The starting design was a 63-residue, three-helix minibinder that sat against bacterial glucose 1-dehydrogenase mainly through its middle helix. All structures and binding outcomes described here were computed, not measured.

Starting design: MDDNKDGKVSLEEFKEAKKLVKEYLGDKFDFVEVVFILIMFLVQASQNGLTIEQFKDVLRSRQ

Target: MKTDMRLKNQVAIVTGAARGIGQQYCLALAGEGAQLIAIDILSCADTLAKIHQAGGQALEISADVAEPQQVEAMIAQVLQRYHRIDILINNAALIPPLTAFDQVSEAIWDRVMATNVKSMWLCSKAVIPSMRQQGKGKIINISSDTVWAGTPMLLPYVASKGAILAFTRALARELAGTGINVNCVTPGFTVTEGVQQMADPETVGYIQQMVVEGQIIKRRQQPTDLAGVVVFLASEDSDFITGQTINVDGGFTHH

This is the structural model for those sequences.
Amino acid sequence: MKTDMRLKNQVAIVTGAARGIGQQYCLALAGEGAQLIAIDILSCADTLAKIHQAGGQALEISADVAEPQQVEAMIAQVLQRYHRIDILINNAALIPPLTAFDQVSEAIWDRVMATNVKSMWLCSKAVIPSMRQQGKGKIINISSDTVWAGTPMLLPYVASKGAILAFTRALARELAGTGINVNCVTPGFTVTEGVQQMADPETVGYIQQMVVEGQIIKRRQQPTDLAGVVVFLASEDSDFITGQTINVDGGFTHH
Amino acid sequence: MDDNKDGKVSLEEFKEAKKLVKEYLGDKFDFVEVVFILIMFLVQASQNGLTIEQFKDVLRSRQ
């Protein structure tokens, strides 16, 4: 058990929390003493079970973060129970099918933009009044290192993830003087339980070898490499950092 | 191909996807871009049932 918790008594909301890297963010924040609110359209029961097994505190709320009324209801529920919101991790995302740029449907385009970008605006708009009243808050927006690569056949996704960088900078500027920090992370490839469910161990190893070959840091990226940066950005240690984007992919991409 | 067993992507499937990327896209894309495409193939095959045949059709549309 840790004797020095960095996020003790803080209320943290993580979107896209049911599995994957979002689950890992939840575990890391709760492990530092945060009261974790796991948000997903999918059940977060597995995430909650893991947090509780580790001695942390969490609850879940089902919400589609692209739907304004669901976001408002979710935030109202958190404020009614905890009377504060300290940390927002905007992690929910939709990954569309691989599609040539000129064959992407408007429906797919709009859905990607709503889920990956509008959701961050909706969630930020809903939590900021509480953070203003507190004189402090941490908003962390999860993008992707695909923005640095310009990954082909994923144009709506890459465009949406690029928009997050601009959103982060613009929102940080509008919050000048409030004590609210807004920052962005561009993660690289990390093997989670979810990835291990997608492919057999030999295939996962092969993919990992390809990724590591492209990285400057010649080891597999671990969930703790990403989670550590998110915890840092959620903590007081980052109070003088705002409007920034931190690339965490072992140098797979660089700009 | 082993598309429908237990939902997991096999090494044979992944290597076939890699071969198809090289065949249809040639040297247009650098190593990093190819890796990103293959990671997205993995995600789509596992979560959405994308088959090698469907992936081939997507790649062909870019020739």
């Amino acid at each position: 058990m840790k004797t020095d918790m960095r996020l003790k008594n803080q209320v943290a909301i993580v979107t896209g929390a049911a599995r994957g890297i979002g689950q890992q963010y939840c575990l890391a924040l709760a492990g530092e003493g945060a009261q974790l609110i796991a948000i997903d359209i999918l059940s977060c029961a597995d995430t909650l079970a893991k947090i509780h097994q580790a001695g942390g505190q969490a609850l879940e709320i089902s919400a589609d973060v692209a739907e304004p009324q669901q976001v408002e209801a979710m935030i109202a529920q958190v404020l009614q129970r905890y009377h504060r919101i300290d940390i927002l991790i905007n992690n929910a995302a939709l990954i569309p099918p691989l599609t040539a740029f000129d064959q992407v449907s408007e429906a797919i385009w709009d859905r990607v933009m709503a889920t990956n970008v509008k959701s961050m605006w909706l969630c930020s708009k809903a939590v900021i009044p509480s953070m203003r009243q507190q004189g402090k808050g941490k908003i962390i927006n999860i993008s992707s290192d695909t923005v640095w690569a310009g990954t082909p056949m994923l144009l709506p996704y890459v465009a949406s993830k690029g928009a997050i960088l601009a959103f982060t900078r613009a929102l940080a500027r509008e919050l000048a003087g409030t004590g609210i920090n807004v920052n962005c992370v561009t993660p690289g490839f990390t093997v989670t339980e979810g990835v291990q469910q997608m492919a057999d161990p030999e295939t996962v190893g092969y993919i990992q070898q390809m990724v590591v070959e492209g990285q400057i840091i010649k080891r597999r990226q671990q969930p703790t490499d990403l989670a550590g940066v998110v915890v840092f950005l959620a903590s007081e240690d980052s109070d003088f950092i705002t409007g920034q984007t931190i690339n965490v992919d072992g140098g797979f991409t660089h700009h | 191909m082993d598309d429908n067993k237990d939902g997991k992507v096999s090494l044979e499937e992944f290597k076939e996807a890699k071969k198809l990327v090289k065949e249809y896209l040639g040297d247009k894309f650098d190593f990093v871009e190819v890796v990103f495409i293959l990671i997205m193939f993995l995600v789509q095959a596992s979560q959405n049932g994308l088959t090698i045949e469907q992936f081939k059709d997507v790649l062909r549309s870019r020739q």

On helix 2, the binder's F36 lay among target D145, T146, A149, T151, F252 and T253, while M40 reached target L98 and L154. On one flank, the backbone of binder V9 hydrogen-bonded to target M198 and D200, and helix 1 covered target Y206, I207 and M210. On the other, helix 3 rested on target L98, A100 and M153. Throughout, residues numbered up to 63 are the binder's, and higher numbers are the target's. The baseline is the best design so far.

## Candidate 1: N48Y and R62M

The N48Y and R62M variant, modelled with the target, seemed a stronger binder than the start. N48 had lacked a stable partner, whereas tyrosine lay against target P96 and P97 and hydrogen-bonded to the I95 backbone. M62 gave up arginine's salt bridge to D102 and settled against P152 and M153. Added nonpolar contact at either site may explain the gain. Both edits entered the baseline.

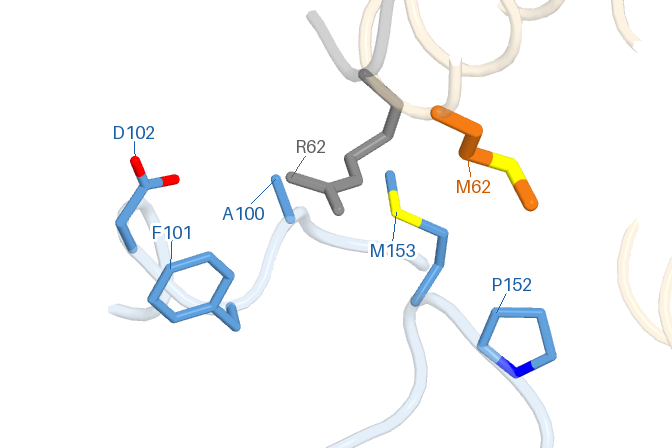
R62M beside target A100, D102, P152 and M153, with the old side chain gray, the new one orange and the target's residues blue. These views use one predicted model apiece and draw its polar contacts as dashes; a bond that most other predictions lack is treated as absent in the text.

## Candidate 2: F36N and M40F

With F36N and M40F built in, the binder was predicted to be an essentially unchanged partner. N36 hydrogen-bonded to target T151 but lost most of the ring's packing, while F40 extended beyond L154 to I95, L98, T146 and Y157. Loss and gain may have cancelled, and the baseline stayed.

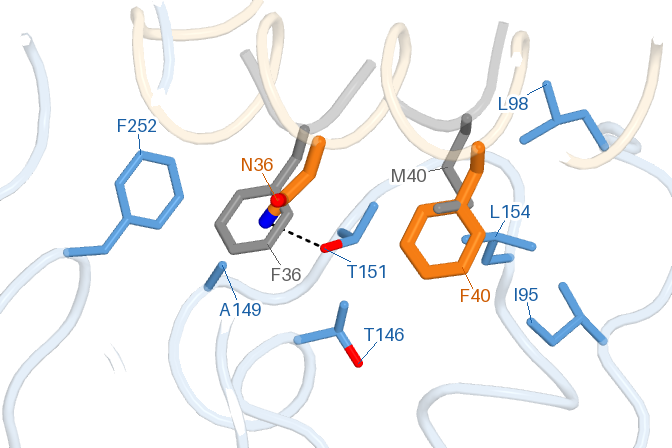
F36N and M40F among target I95, L98, T146, T151, L154 and F252.

## Candidate 3: S10H and L11E

Carrying S10H and L11E, the design was expected to bind more weakly than the baseline. H10 exchanged a hydrogen bond with target T203 for one with D200. E11 lost leucine's contact with Y206 and put a negative charge beside E202, a plausible source of repulsion. Neither edit was kept.

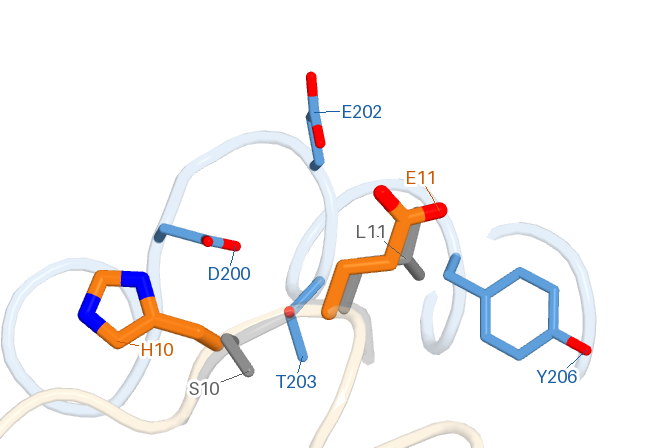
S10H and L11E near target D200, E202, T203 and Y206.

## Candidate 4: M40I and S46T

Against the baseline, M40I and S46T were predicted to leave a poorer binder. I40 touched target L98 as well as L154, and T46 stayed on M198. Elsewhere, binder V9 lost its packing against A199, and I39 against I207. The β-branched side chains may have fitted the helix less well, but their own contacts did not explain the decline. Both were dropped.

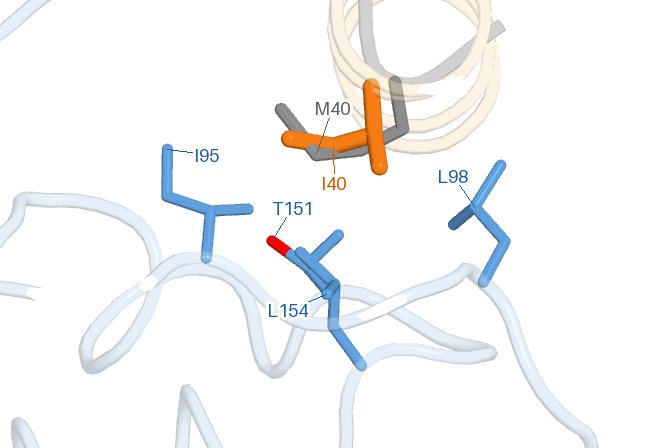
M40I beside target I95, L98, T151 and L154.

## Candidate 5: E33Q and M40F

Computed affinity rose following E33Q and M40F. E33 had only grazed target A149, whereas glutamine, whose amide can donate a hydrogen bond, bonded to that residue's backbone and met P152. F40 added I95, L98 and T146 to methionine's contact with L154, probably filling this largely nonpolar pocket better. The edits were carried forward together, their separate shares unknown.

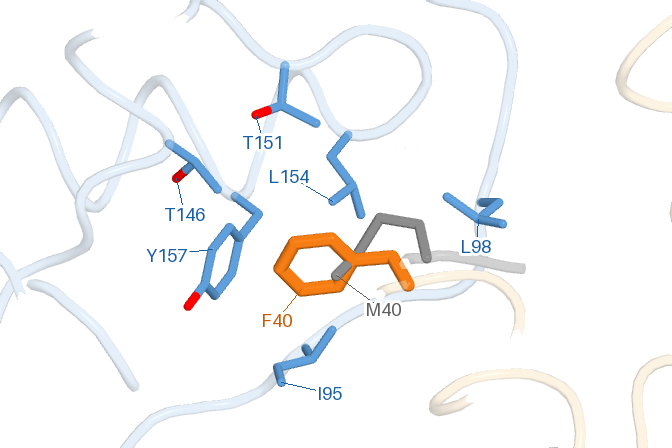
M40F among target I95, L98, T146, L154 and Y157.

## Candidate 6: Q33L and V58T

What Q33L and V58T produced in the model was largely unaltered binding. L33 replaced the hydrogen bond to target A149 with packing and stayed on P152. T58 kept M153 and touched T99 instead of L98, while binder Q44 lost its bond to the P96 backbone. The exchanges apparently balanced, and neither edit was adopted.

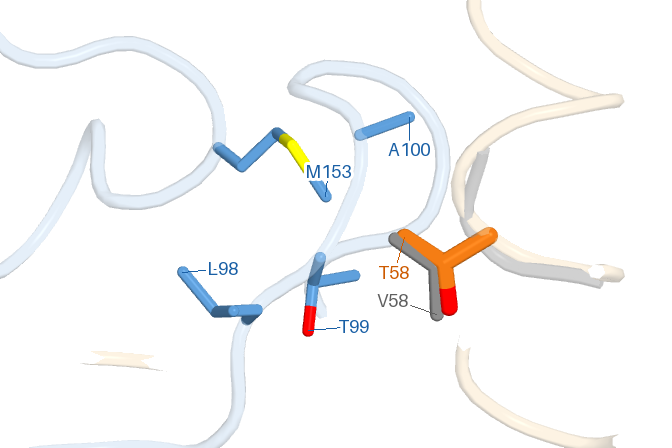
V58T near target L98, T99, A100 and M153.

## Candidate 7: V9G and L11M

Modelled in the complex, the V9G and L11M variant appeared to be a weaker binder. M11 preserved leucine's contacts, but G9 lost the backbone hydrogen bonds to target M198, D200 and T203, and neighbouring K8 came away too. Glycine's flexibility may have unsettled the loop. The baseline was retained.

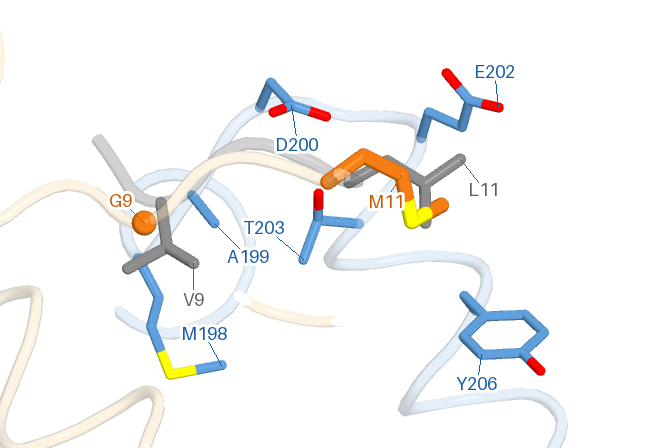
V9G and L11M along target M198, A199, D200, T203 and Y206.

## Candidate 8: V35T and F36Q

Once given V35T and F36Q, the binder was predicted to be a tighter partner. T35, close to valine in shape, kept target M210, V211 and F252. Q36 still touched T146 and F252 and now hydrogen-bonded to D145 and T151, which suggests that an amide suited polar groups the ring could only cover. Both edits joined the baseline.

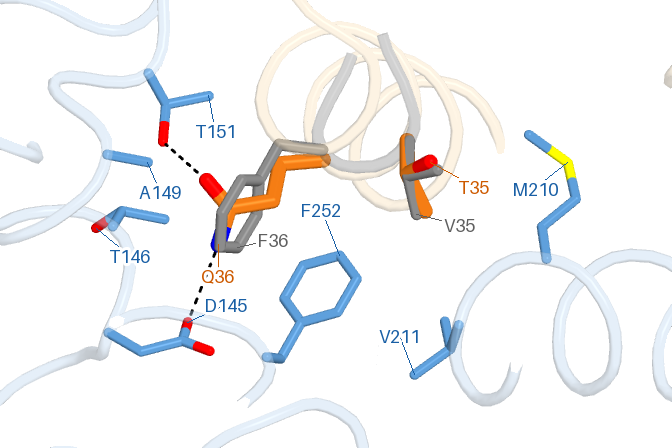
V35T and F36Q among target D145, T146, T151, M210, V211 and F252.

## Candidate 9: F31H and V32F

With F31H and V32F, the design was computed to be a weaker binder than the baseline. F31 had spread over target M210, E213 and G214, and histidine replaced that packing with a hydrogen bond to the M210 backbone. F32 kept F252 and added G214. Lost nonpolar coverage at 31 or extra bulk at 32 could be responsible, and both were discarded.

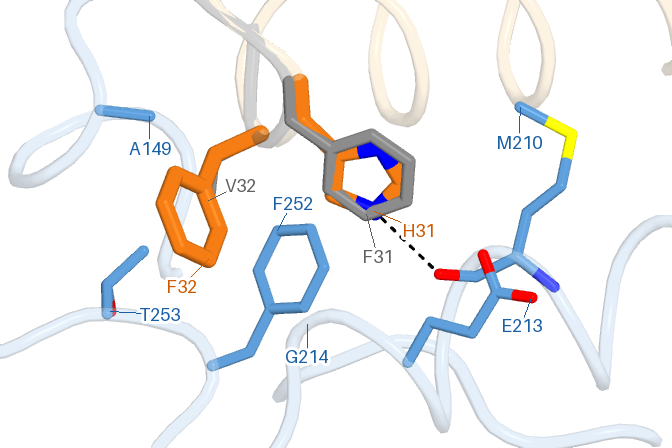
F31H and V32F beside target M210, E213, G214 and F252.

## Candidate 10: F40I and S46R

F40I and S46R were predicted to make the binder poorer than the baseline. I40 held target I95, L98 and L154 but no longer reached T146 or Y157. R46 stayed on M198 without forming a salt bridge, and binder L38 left M210. An underfilled pocket is one possible cause, the large arginine another. Neither edit went forward.

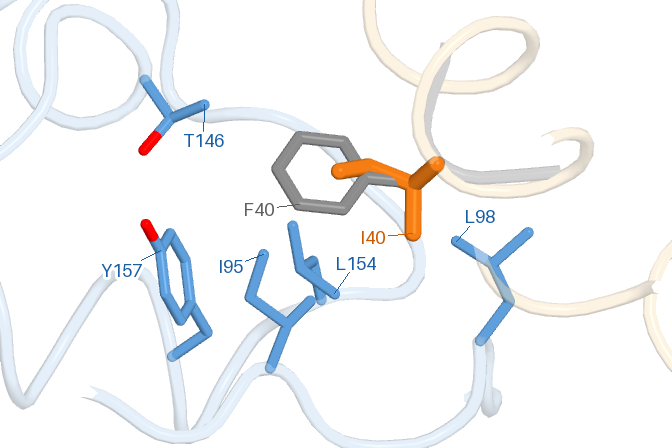
F40I among target I95, L98, T146, L154 and Y157.

## Candidate 11: F29H and L38V

Following F29H and L38V, predicted affinity fell far below the baseline's. H29 lost the hold that phenylalanine had on target P152, and the shorter V38 scarcely reached M210. Binder K18 also stopped packing against Y206. Thinning nonpolar contact at separate sites probably contributed, and the pair was rejected.

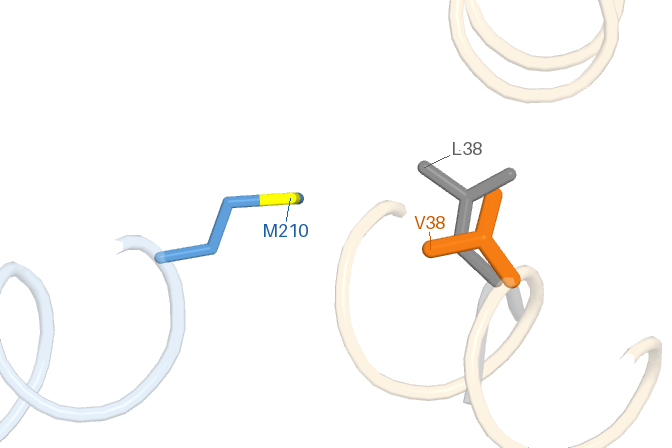
L38V opposite target M210.

## Candidate 12: M1S and Q44V

M1S and Q44V together produced tighter modelled binding. Position 1 had no lasting contact before or after. V44 gave up glutamine's hydrogen bond to the target P96 backbone but remained against P97 and L98, a nonpolar surface that may suit valine better. In the binder's first loop, K8 gained a hydrogen bond to the Q196 backbone, although D6 came close to the like-charged D200. Both edits were kept.

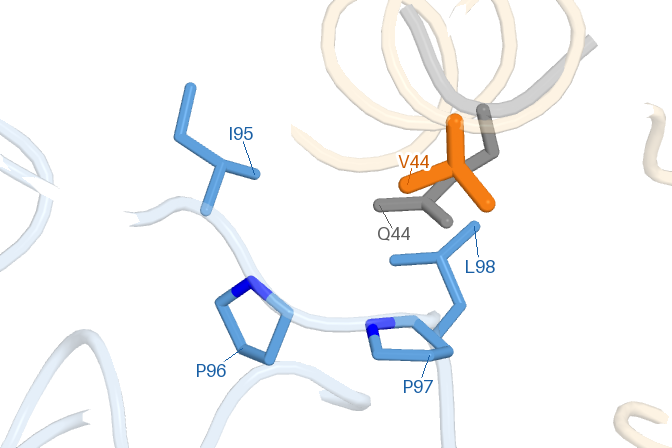
Q44V beside target I95, P96, P97 and L98.

## Candidate 13: K15L and S61R

The K15L and S61R variant, as modelled, seemed little different from the baseline as a binder. L15 leaned on target Y206 as lysine had, while binder K18 lost its hydrogen bond to that tyrosine. S61 had only brushed A100, and arginine reached Q103. With no net benefit apparent, the baseline stood.

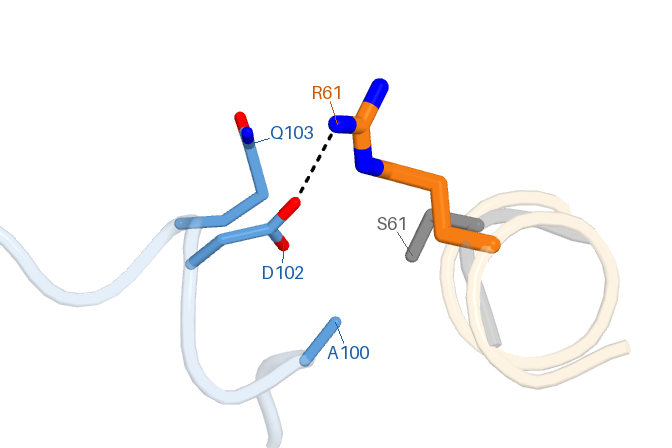
S61R near target A100, D102 and Q103.

## Candidate 14: Q36N and S46K

With Q36N and S46K introduced, the binder was predicted to be a far looser partner, and it took a different pose. The shorter N36 lost the hydrogen bonds to target D145 and T151, engaging the A149 backbone and P152 instead. K46 left M198 for a salt bridge with D200. Either change could have displaced the helix, and neither was retained.

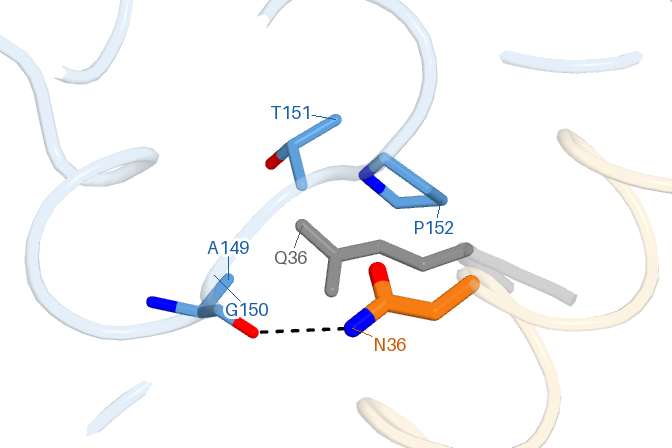
Q36N near target A149, G150, T151 and P152, with the old binder laid onto the new pose.

## Candidate 15: K19R and S61R

Carrying K19R and S61R, the design was expected to bind about as well as the baseline. Position 19 made no persistent target contact in either form. R61 lay against target A100 and Q103, while binder K8 lost its bond to Q196. The edits were set aside.

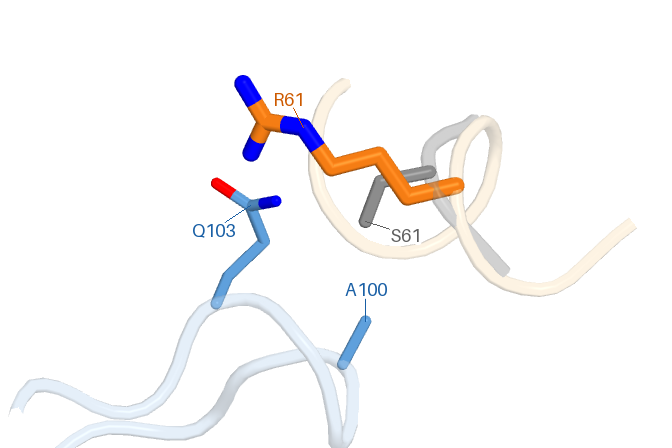
S61R beside target A100 and Q103.

## Candidate 16: D3R and S61R

Against the baseline, D3R and S61R were predicted to leave binding much the same. Reversing the charge at position 3 did not bring it into the interface, and R61 again met target A100 and Q103. That contact seemed to add little, and the baseline was unchanged.

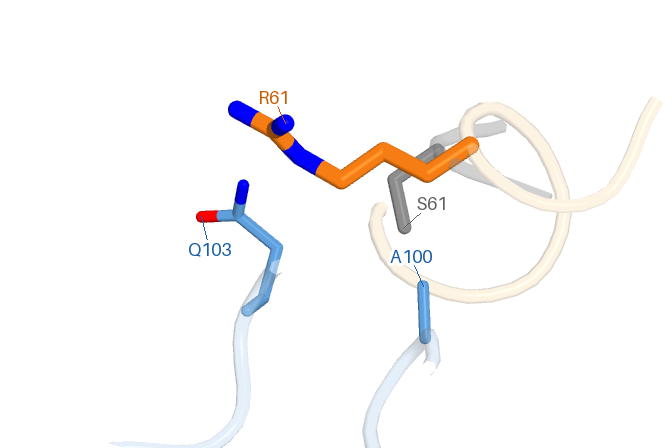
S61R with target A100 and Q103.

## Candidate 17: S46K and R60K

Computed affinity dropped sharply after S46K and R60K. Neither residue at 60 engaged the target, while K46 again traded target M198 for a salt bridge to D200. A second large loss with K46, this time with Q36 intact, pointed to that lysine, although it was never tried alone. Both edits were dropped.

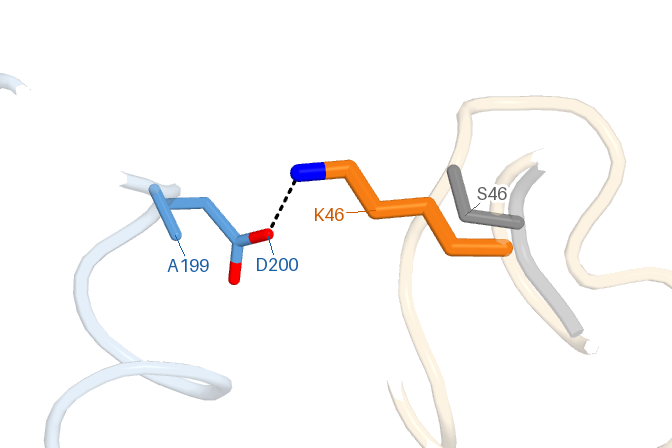
S46K near target A199 and D200, with the old binder laid onto the new pose.

## Candidate 18: K15L and L50M

What K15L and L50M produced was about the same predicted binding. M50 rested on target L98, which leucine had hardly reached. L15 stayed on Y206, and binder K18 again lost its hydrogen bond there, perhaps offsetting the added packing. Neither edit was taken up.

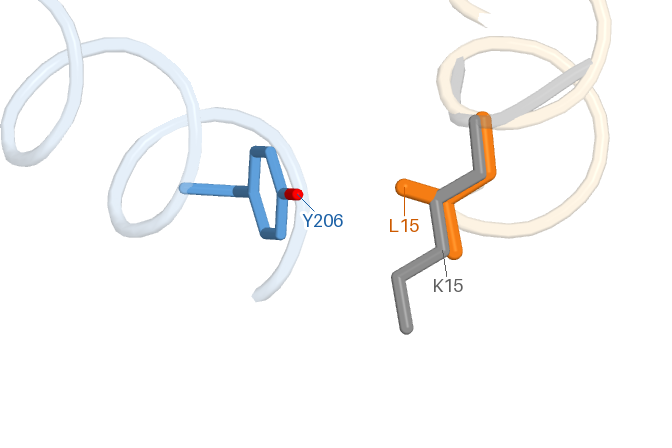
K15L beside target Y206.

## The final design and what the target wants

The best design was candidate 12, carrying M1S, E33Q, V35T, F36Q, M40F, Q44V, N48Y and R62M. It was predicted to bind far better than the start, with a confidently modelled interface.

Final design: SDDNKDGKVSLEEFKEAKKLVKEYLGDKFDFVQVTQILIFFLVVASQYGLTIEQFKDVLRSMQ

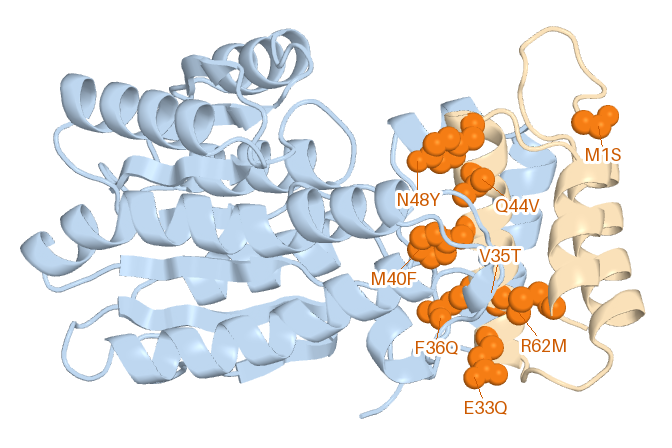
The whole final complex, with the target pale blue, the binder pale orange and the side chains that differ from the start as orange spheres.

Because edits came in pairs, preferences at single positions remain inferences. The predictions favored an interface carried by helix 2, with large nonpolar side chains around a polar centre. That centre was glutamine at 36, long enough to bond to target D145 and T151, supported by threonine at 35 and glutamine at 33. Around it, the favored residues were phenylalanine at 40 for the pocket by target I95, L154 and Y157, valine at 44 and tyrosine at 48 along the target's I95 to L98 loop, and methionine at 62 on target M153.

On the flanks, the predictions favored keeping F29 on target P152, F31 and L38 on target M210, and the V9 backbone paired with target M198 and D200. They disfavored designs with glycine at 9, an acid at 11, histidine at 29 or 31, a shorter side chain at 38 or isoleucine at 40. Position 46 was best left as serine, since every candidate with a larger residue there was predicted to bind more weakly, most of all with lysine, despite its new salt bridge.